A surface crowded with charges is awkward to bind. On this DsrE-like protein from Caminibacter mediatlanticus, lysines and an arginine lie among acidic side chains, asparagine-rich helices and exposed backbone. A partner has to displace water from these groups and offer suitable hydrogen bonds and charges in return.

Target sequence: MKFLFIFNHQPYDGSDLTWNGLRLAKNLHNRGHDVRIFLISDSIDLARDCIKKPENYDNDLVAMLKEMYNNGVKLKVCGICQARCGIYKNEPYFDEKIKATMNDLANWCEEADKIITF

The binder is a nanobody, numbered sequentially along its chain, and it starts as: QVQLQESGGGLVQPGGSLRLSCAASGFTSSTYLIGWFRQAPGKEREFVAASYWGSGSTNYADSVKGRFTISTDNAKNTVYLQMNSLNSGDTAVYYCAADNGYTGNYDSEKIYDYWGQGTQVTVSS

In silico complex, binder last:
């Protein structure tokens, strides 16, 4: 099945939302599903080249995302949000090919069998 | 729906050149991952080259690097694979593939949702 994950929240916002979303996405990918991740709003900081795990967090969310990306999980990140969103405004993404538009999100929504937001 | 049709295959002598074409239709996004794969008789399908349509980024298998070039023509909705200095190891059915997603694992055939029917390339000794 095609699973679309839409992430909205700052990755290190004091909650486990991003970590649980990534854990579920990884589990579904390991079951052989086509897993797609779209980062929008403040969640786009997860894709910034400069981000690092704060000392008070146990899980390296960046390493989790990159591992999945390099093992067949597909990733798109809102391009307009790069300047507008998160705390690292204008910082580059780790891969410029992942920049995407609202049209790209809409197309992924239409292709998906399941849509899950975090 | 995305449809892909390869053409340009044929018989060529060692050291010769061919250009394969992949006519694409039904793209709904501004960019697509486009790949070329090939399968020799009795072997598994293997990665040849990839391009991100719209960004121009390209990647090649080591066995074809320097000899093959992937390119695109947006006006014709066509992806090309220019194959130079062909040898008997290049004899295979060549497939064009596409996906509406980006992954660091572009050389895995499992990533690609859409496939052409293939075109035969034969390098005669």

Initially, the binder's CDR1 loop meets target Asn107, and CDR2 rests against target Lys97. CDR3 follows the target from Tyr69 to Lys76 and presents Asp99 and Asp113 to a basic patch formed by target Lys2, Arg36 and Lys74.

All structures and binding changes described here are computational predictions, not experimental observations. Each variant is built on the reference, the best design up to that point, and compared with it.

## Variant 1: T103L

T103L is predicted to weaken binding to the target greatly. In CDR3, Thr103 hydrogen-bonds to the backbone of target Tyr69 and nestles against Gly72. Leucine is larger and lacks the hydroxyl, so it may both crowd the site and leave a backbone group unpaired. The variant cannot be placed reliably on the target, and the reference stands.

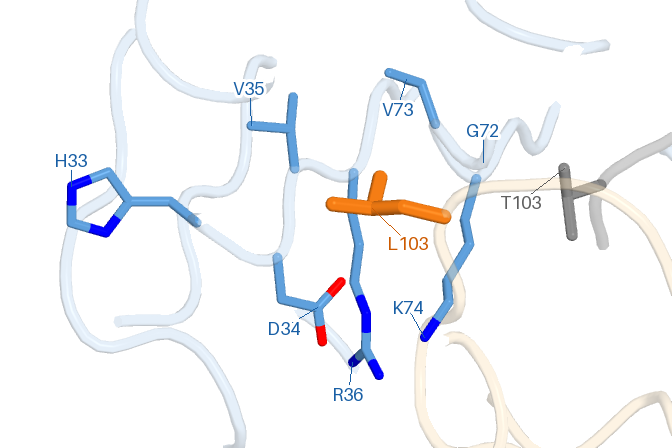
T103L is laid onto the reference pose near target Gly72, Val73 and Lys74, with the old side chain gray, the new one orange and target residues blue. In every panel, a dashed line is a polar contact in that particular model; only those that persist from model to model count as bonds in the text.

## Variant 2: Y52R and S57E

With Y52R and S57E, the modelled complex seems much more loosely bound. Both original CDR2 residues lie against target Lys97. Glutamate could attract that lysine, but arginine replaces an aromatic ring with a charge that could repel it. No dependable structure emerges to separate these effects, and both mutations are dropped.

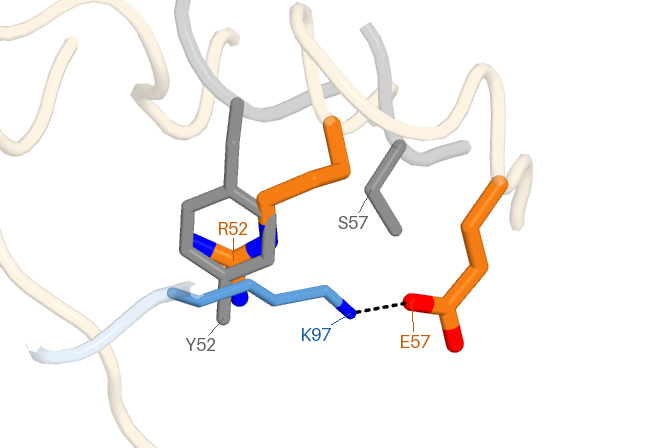
Y52R and S57E are shown with target Lys97.

## Variant 3: S29M and Y102G

If S29M and Y102G are engineered into this binder, the target is expected to find it a far looser partner. Ser29 in CDR1 hydrogen-bonds to target Asn107. Tyr102 in CDR3 pairs its backbone with target Leu75 and leans on Lys76 and Lys97. Methionine removes the serine hydroxyl, while glycine removes the ring and probably loosens the loop. Either could matter, and the resulting binding mode is uncertain. Neither is kept.

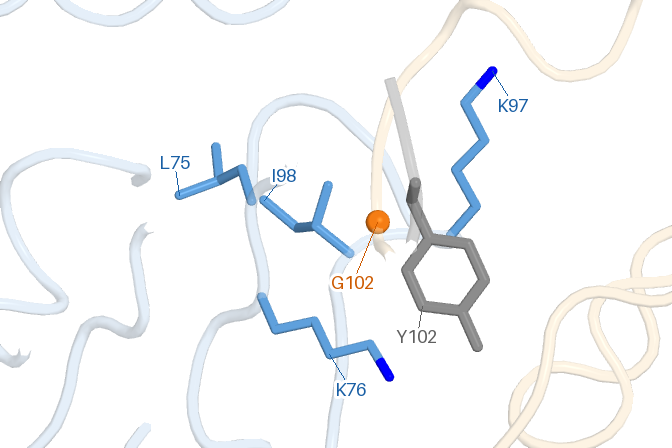
Y102G is shown with target Leu75, Lys76 and Lys97.

## Variant 4: S55N, S57D and T103M

Bearing S55N, S57D and T103M, the binder is predicted to bind much less strongly. Ser55 only grazes target Lys97, while Ser57 rests against it. Methionine, like leucine earlier, removes the Thr103 hydroxyl that bonds to target Tyr69. That shared loss is suggestive, but the CDR2 mutations may contribute, and there is no trustworthy pose to inspect. The reference is unchanged.

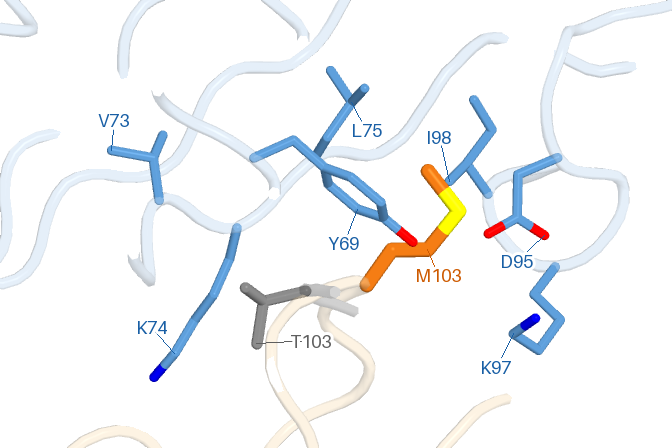
T103M is laid onto the reference pose near target Tyr69, Val73 and Leu75.

## Variant 5: G104V and I111V

Judged against the reference, G104V with I111V confers sharply diminished predicted binding. In CDR3, Gly104 makes a backbone hydrogen bond with target Tyr69, while Ile111 touches target Gly72 and bonds through its backbone to Lys74. A branched valine may distort the loop at 104, and a shorter side chain may reduce contact at 111. The model finds no convincing placement, and the pair is discarded.

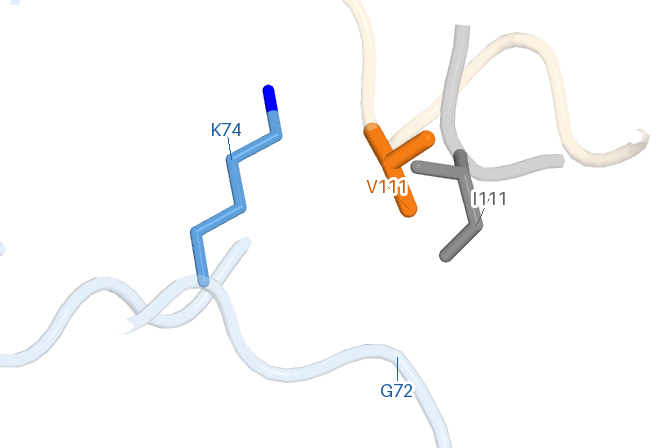
I111V is shown with target Gly72 and Lys74.

## Variant 6: G104E

G104E substantially weakens predicted binding to the target. Where glycine lets the binder's backbone meet target Tyr69, glutamate adds a flexible acid, not far from target Asp95. An unpaired charge may be costly here, although the variant's pose is too uncertain to confirm this. Gly104 stays in the reference.

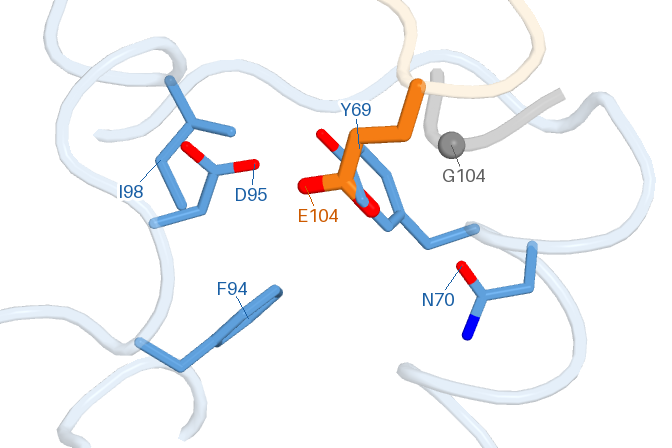
G104E is laid onto the reference pose near target Tyr69, Asn70 and Asp95.

## Variant 7: Y102R and T103Y

With Y102R and T103Y, the computed complex seems far more loosely bound. Arginine brings positive charge to a position flanked by target Lys76 and Lys97, and tyrosine puts a large ring where threonine fits against target Gly72. Repulsion and crowding are both plausible, but no reliable structure is obtained. Neither mutation goes forward.

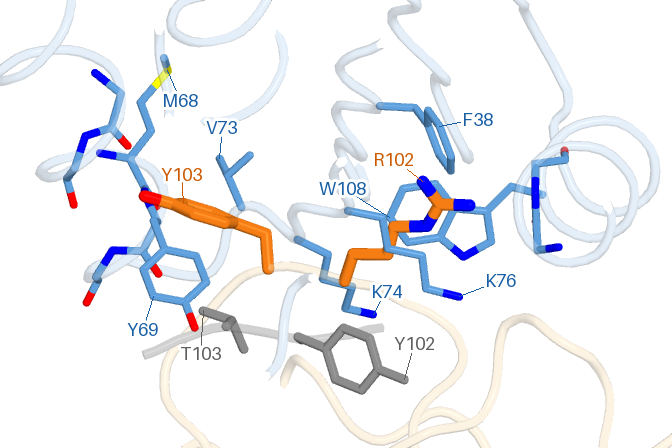
Y102R and T103Y are laid onto the reference pose near target Tyr69, Lys74 and Lys76.

## Variant 8: Y52H

If Y52H is engineered into this binder, the target is predicted to find it a tighter partner. Histidine preserves the contact with target Lys97 using a smaller ring. CDR1 also adjusts: Thr28 gains a hydrogen bond to target Asn107, Thr31 gains one to Lys76, and Ser29 switches from Asn107 to Asp104. The benefit may therefore come from slightly different seating of the binder. This variant becomes the reference.

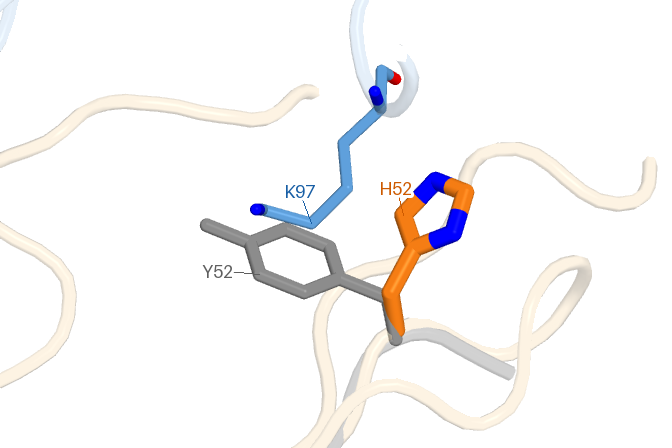
Y52H is shown with target Lys97.

## Variant 9: N100D, G104P and Y114E

Bearing N100D, G104P and Y114E, the binder is expected to bind much more strongly. In CDR3, Asn100 hydrogen-bonds to target Lys76, Glu111 and Trp108. Aspartate instead forms a salt bridge with Arg36, bonds to Trp108 and makes a backbone bond with Lys76, although it sits near the like charge of Glu111. Pro104 exchanges glycine's backbone bond for contact with target Tyr69 and Asn70, and may stiffen the loop. Position 114 has no lasting target contact before or after.

In CDR1, Thr28 and Ser30 gain backbone bonds to target Asn103 and Asp104, respectively. Ser29 returns to target Asn107, and Thr31 leaves Lys76. The mutations cannot be credited separately, and all three enter the new reference.

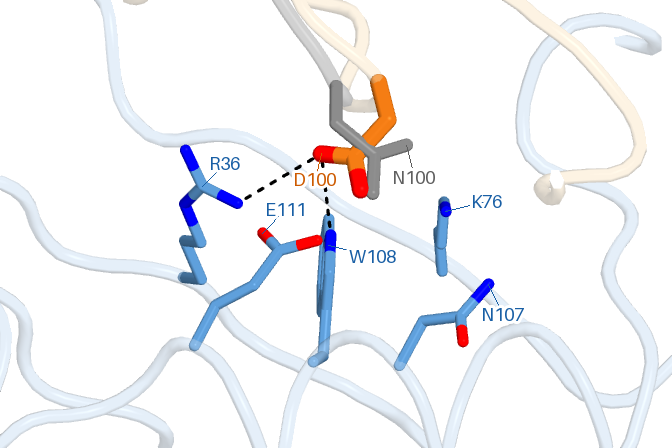
N100D is shown with target Arg36, Lys76, Trp108 and Glu111.

## Variant 10: P104A and N105T

Relative to the reference, P104A with N105T confers greatly diminished modelled binding. Alanine gives up the ring that meets target Tyr69 and Asn70, and threonine replaces the CDR3 asparagine lying against target Asn71. Lost rigidity or lost contact could be responsible, but the variant has no well-defined pose. Both mutations are set aside.

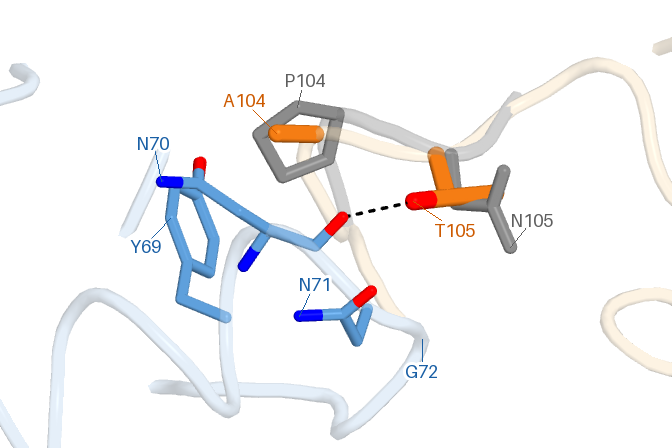
P104A and N105T are shown with target Tyr69, Asn70, Asn71 and Gly72.

## Variant 11: T31S and N105R

T31S and N105R together strengthen predicted binding to the target. Position 31 in CDR1 makes no persistent contact as either residue. Arg105, however, extends the asparagine's contact with target Asn71 to include Asn70 and Gly72. No salt bridge appears, so the longer side chain's coverage of this helix end is the likelier explanation. Both mutations join the reference.

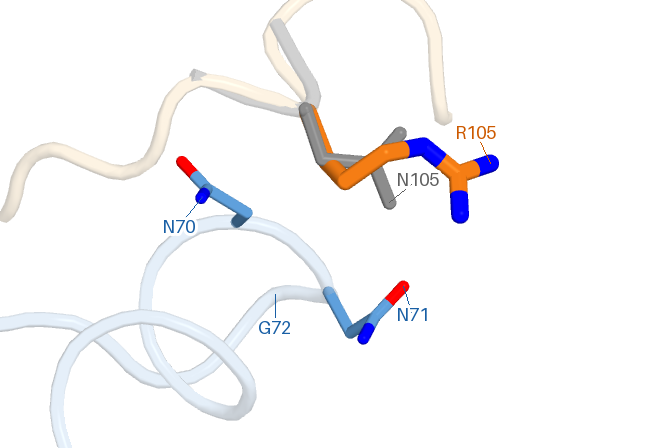
N105R is shown with target Asn70, Asn71 and Gly72.

## Variant 12: Y102W and P104Y

With Y102W and P104Y, the predicted complex seems much more loosely bound. Tyr102 now lies against target Tyr69 and Lys97, and Pro104 also touches Tyr69. Enlarging both may overfill this space, while removing proline frees the backbone. The model cannot settle on a credible arrangement, and the reference holds.

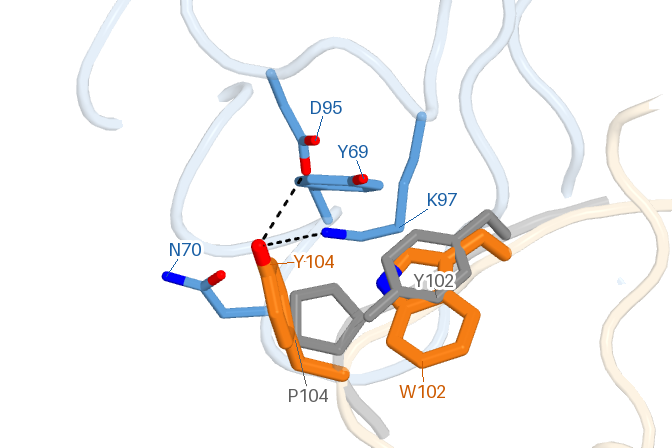
Y102W and P104Y are shown with target Tyr69, Asn70 and Lys97.

## Variant 13: D100E and P104L

If D100E and P104L are engineered into this binder, the target is expected to find it a far looser partner. Glutamate keeps the charge of Asp100 but lengthens its reach, possibly missing target Arg36 and Trp108. Leucine replaces the rigid ring beside target Tyr69 and Asn70. Without a reliable pose, their contributions remain unclear, and neither is retained.

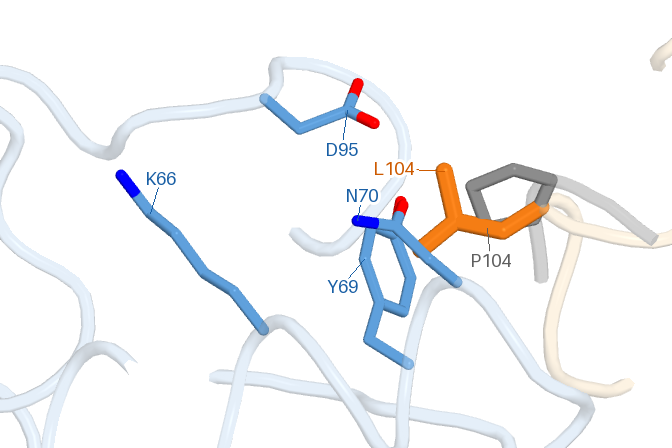
P104L is laid onto the reference pose near target Tyr69, Asn70 and Asp95.

## Variant 14: S29V and S55R

Bearing S29V and S55R, the binder is computed to bind much less strongly. Arg55 makes fuller contact with target Lys97 than serine does and bonds to the backbone of target Lys99. Val29, however, loses serine's bond to target Asn107. Its neighbours suffer too: Thr28 loses its bonds to target Asn103 and Asn107, and Ser30 its backbone bond to target Asp104. These CDR1 losses appear to outweigh the new CDR2 contacts, and the variant is dropped.

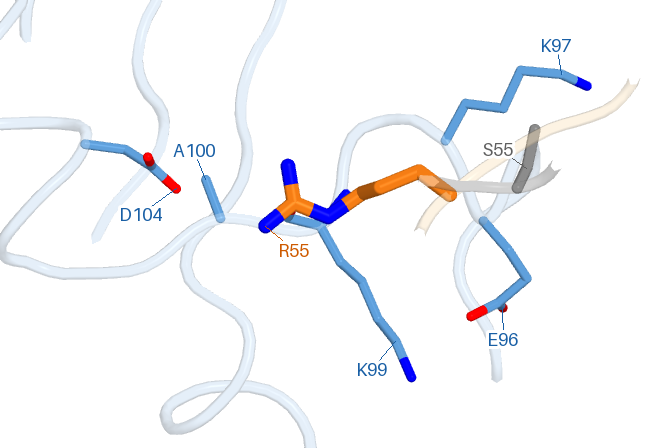
S55R is shown with target Lys97 and Lys99.

## Variant 15: R105S

Compared with the reference, R105S confers markedly diminished predicted binding. Serine hydrogen-bonds to the backbone of target Asn70 and Gly72, but gives up arginine's broad contact across Asn70, Asn71 and Gly72. This single mutation suggests that coverage is worth more here than added hydrogen bonds. Arg105 stays.

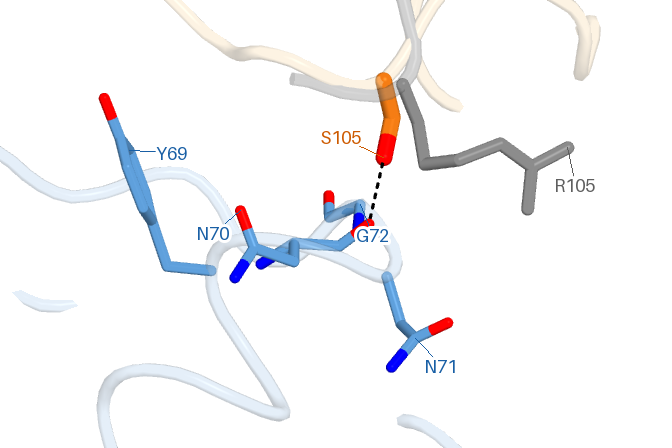
R105S is shown with target Asn70, Asn71 and Gly72.

## Variant 16: H52Y and D100E

H52Y and D100E are predicted to weaken binding considerably. The restored tyrosine still rests on target Lys97 and adds a bond to its backbone. Glu100 keeps the backbone bond to target Lys76, but loses the Arg36 salt bridge and the Trp108 bond while remaining near Glu111. The longer acid seems to bear the repulsion without the compensation, though undoing Y52H may also cost something. The reference remains.

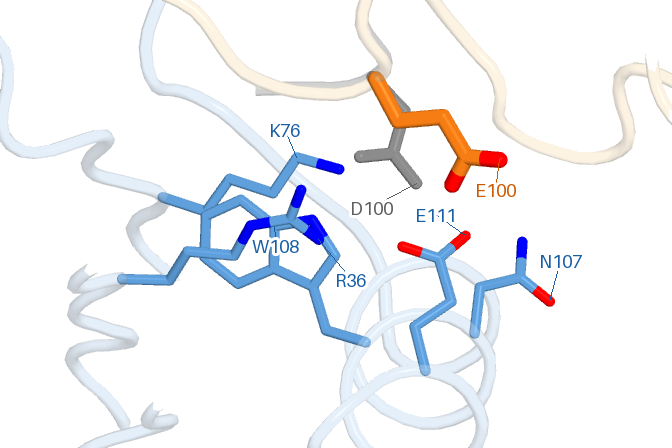
D100E is shown with target Arg36, Lys76, Trp108 and Glu111.

## Variant 17: S30N, H52D and Y102M

With S30N, H52D and Y102M, the modelled complex seems far more loosely bound. Asn30 loses serine's bonds to target Asp104, and Asp52 scarcely reaches target Lys97 despite its opposite charge. Met102 preserves the Leu75 backbone pairing and Lys97 contact but loses target Tyr69. New hydrogen bonds elsewhere, including one from binder Ser57 to target Lys97, apparently cannot compensate. None of these mutations is kept.

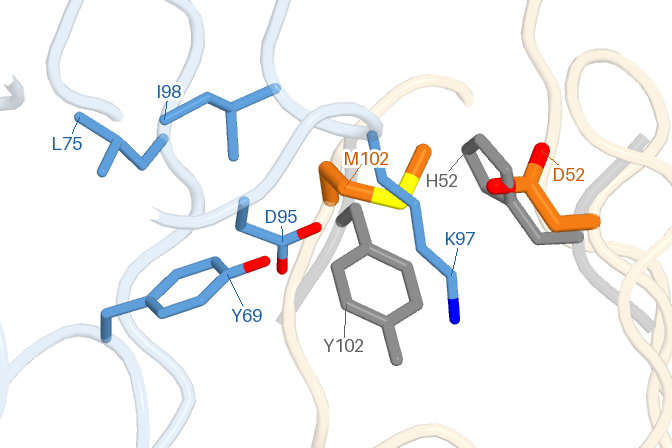
H52D and Y102M are shown with target Tyr69, Leu75 and Lys97.

## Variant 18: P104L

If P104L alone is engineered into this binder, the target is predicted to find it a looser partner. Leucine retains contact with target Tyr69 and Asn70 and restores the backbone bond to Tyr69. Further along, though, binder Asp100 trades its Arg36 salt bridge for one with Lys76 and loses Trp108, while binder Asp99 approaches the like charge of target Asp34. Proline may thus help by holding the rest of CDR3 in position, and it stays.

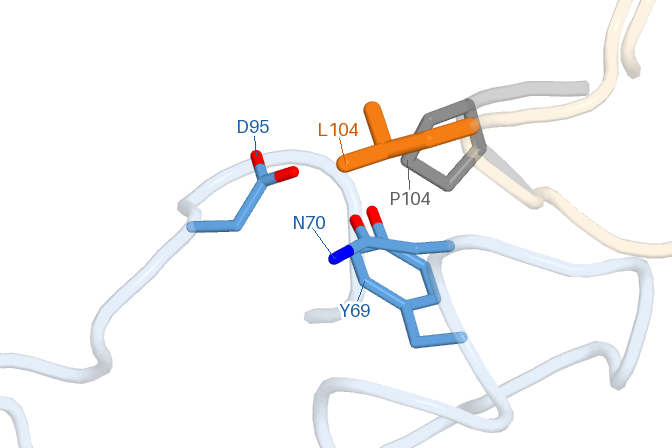
P104L is shown with target Tyr69, Asn70 and Asp95.

## What the predictions favor

The best design overall is variant 11, carrying T31S, Y52H, N100D, G104P, N105R and Y114E. Its interface is modelled with confidence, and its predicted binding is far stronger than that of the starting nanobody.

Final sequence: QVQLQESGGGLVQPGGSLRLSCAASGFTSSSYLIGWFRQAPGKEREFVAASHWGSGSTNYADSVKGRFTISTDNAKNTVYLQMNSLNSGDTAVYYCAADDGYTPRYDSEKIYDEWGQGTQVTVSS

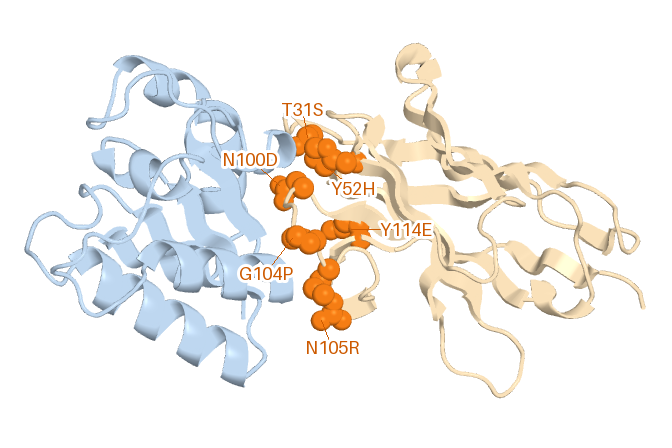
The final complex is shown with the target pale blue, the binder pale orange and the side chains that differ from the start as orange spheres.

The predictions favor a CDR3 whose short acids, Asp99, Asp100 and Asp113, meet target Lys2, Arg36 and Lys74, even with target Asp34 and Glu111 nearby. Only position 100 is varied among these, and both variants with glutamate there fare poorly.

Along the target from Tyr69 to Leu75, the favored binder residues are an aromatic Tyr102, a small hydroxyl-bearing Thr103, a rigid Pro104 and a long Arg105. Outside CDR3, the compact ring of His52 suits target Lys97, while Thr28, Ser29 and Ser30 supply small polar groups to the target helix bearing Asn103, Asp104 and Asn107. The contacts give no clear role to binder Ser31 or Glu114.

The computed results argue against bulk at binder position 103, replacing Pro104, or shortening Arg105 to serine. Less directly, since other mutations accompany them, they also discourage charged residues at 52, replacing Tyr102, and removing the CDR1 hydroxyls at 29 and 30. On this target, a new hydrogen bond is a poor bargain if it costs broad contact or disturbs the bonds already in place.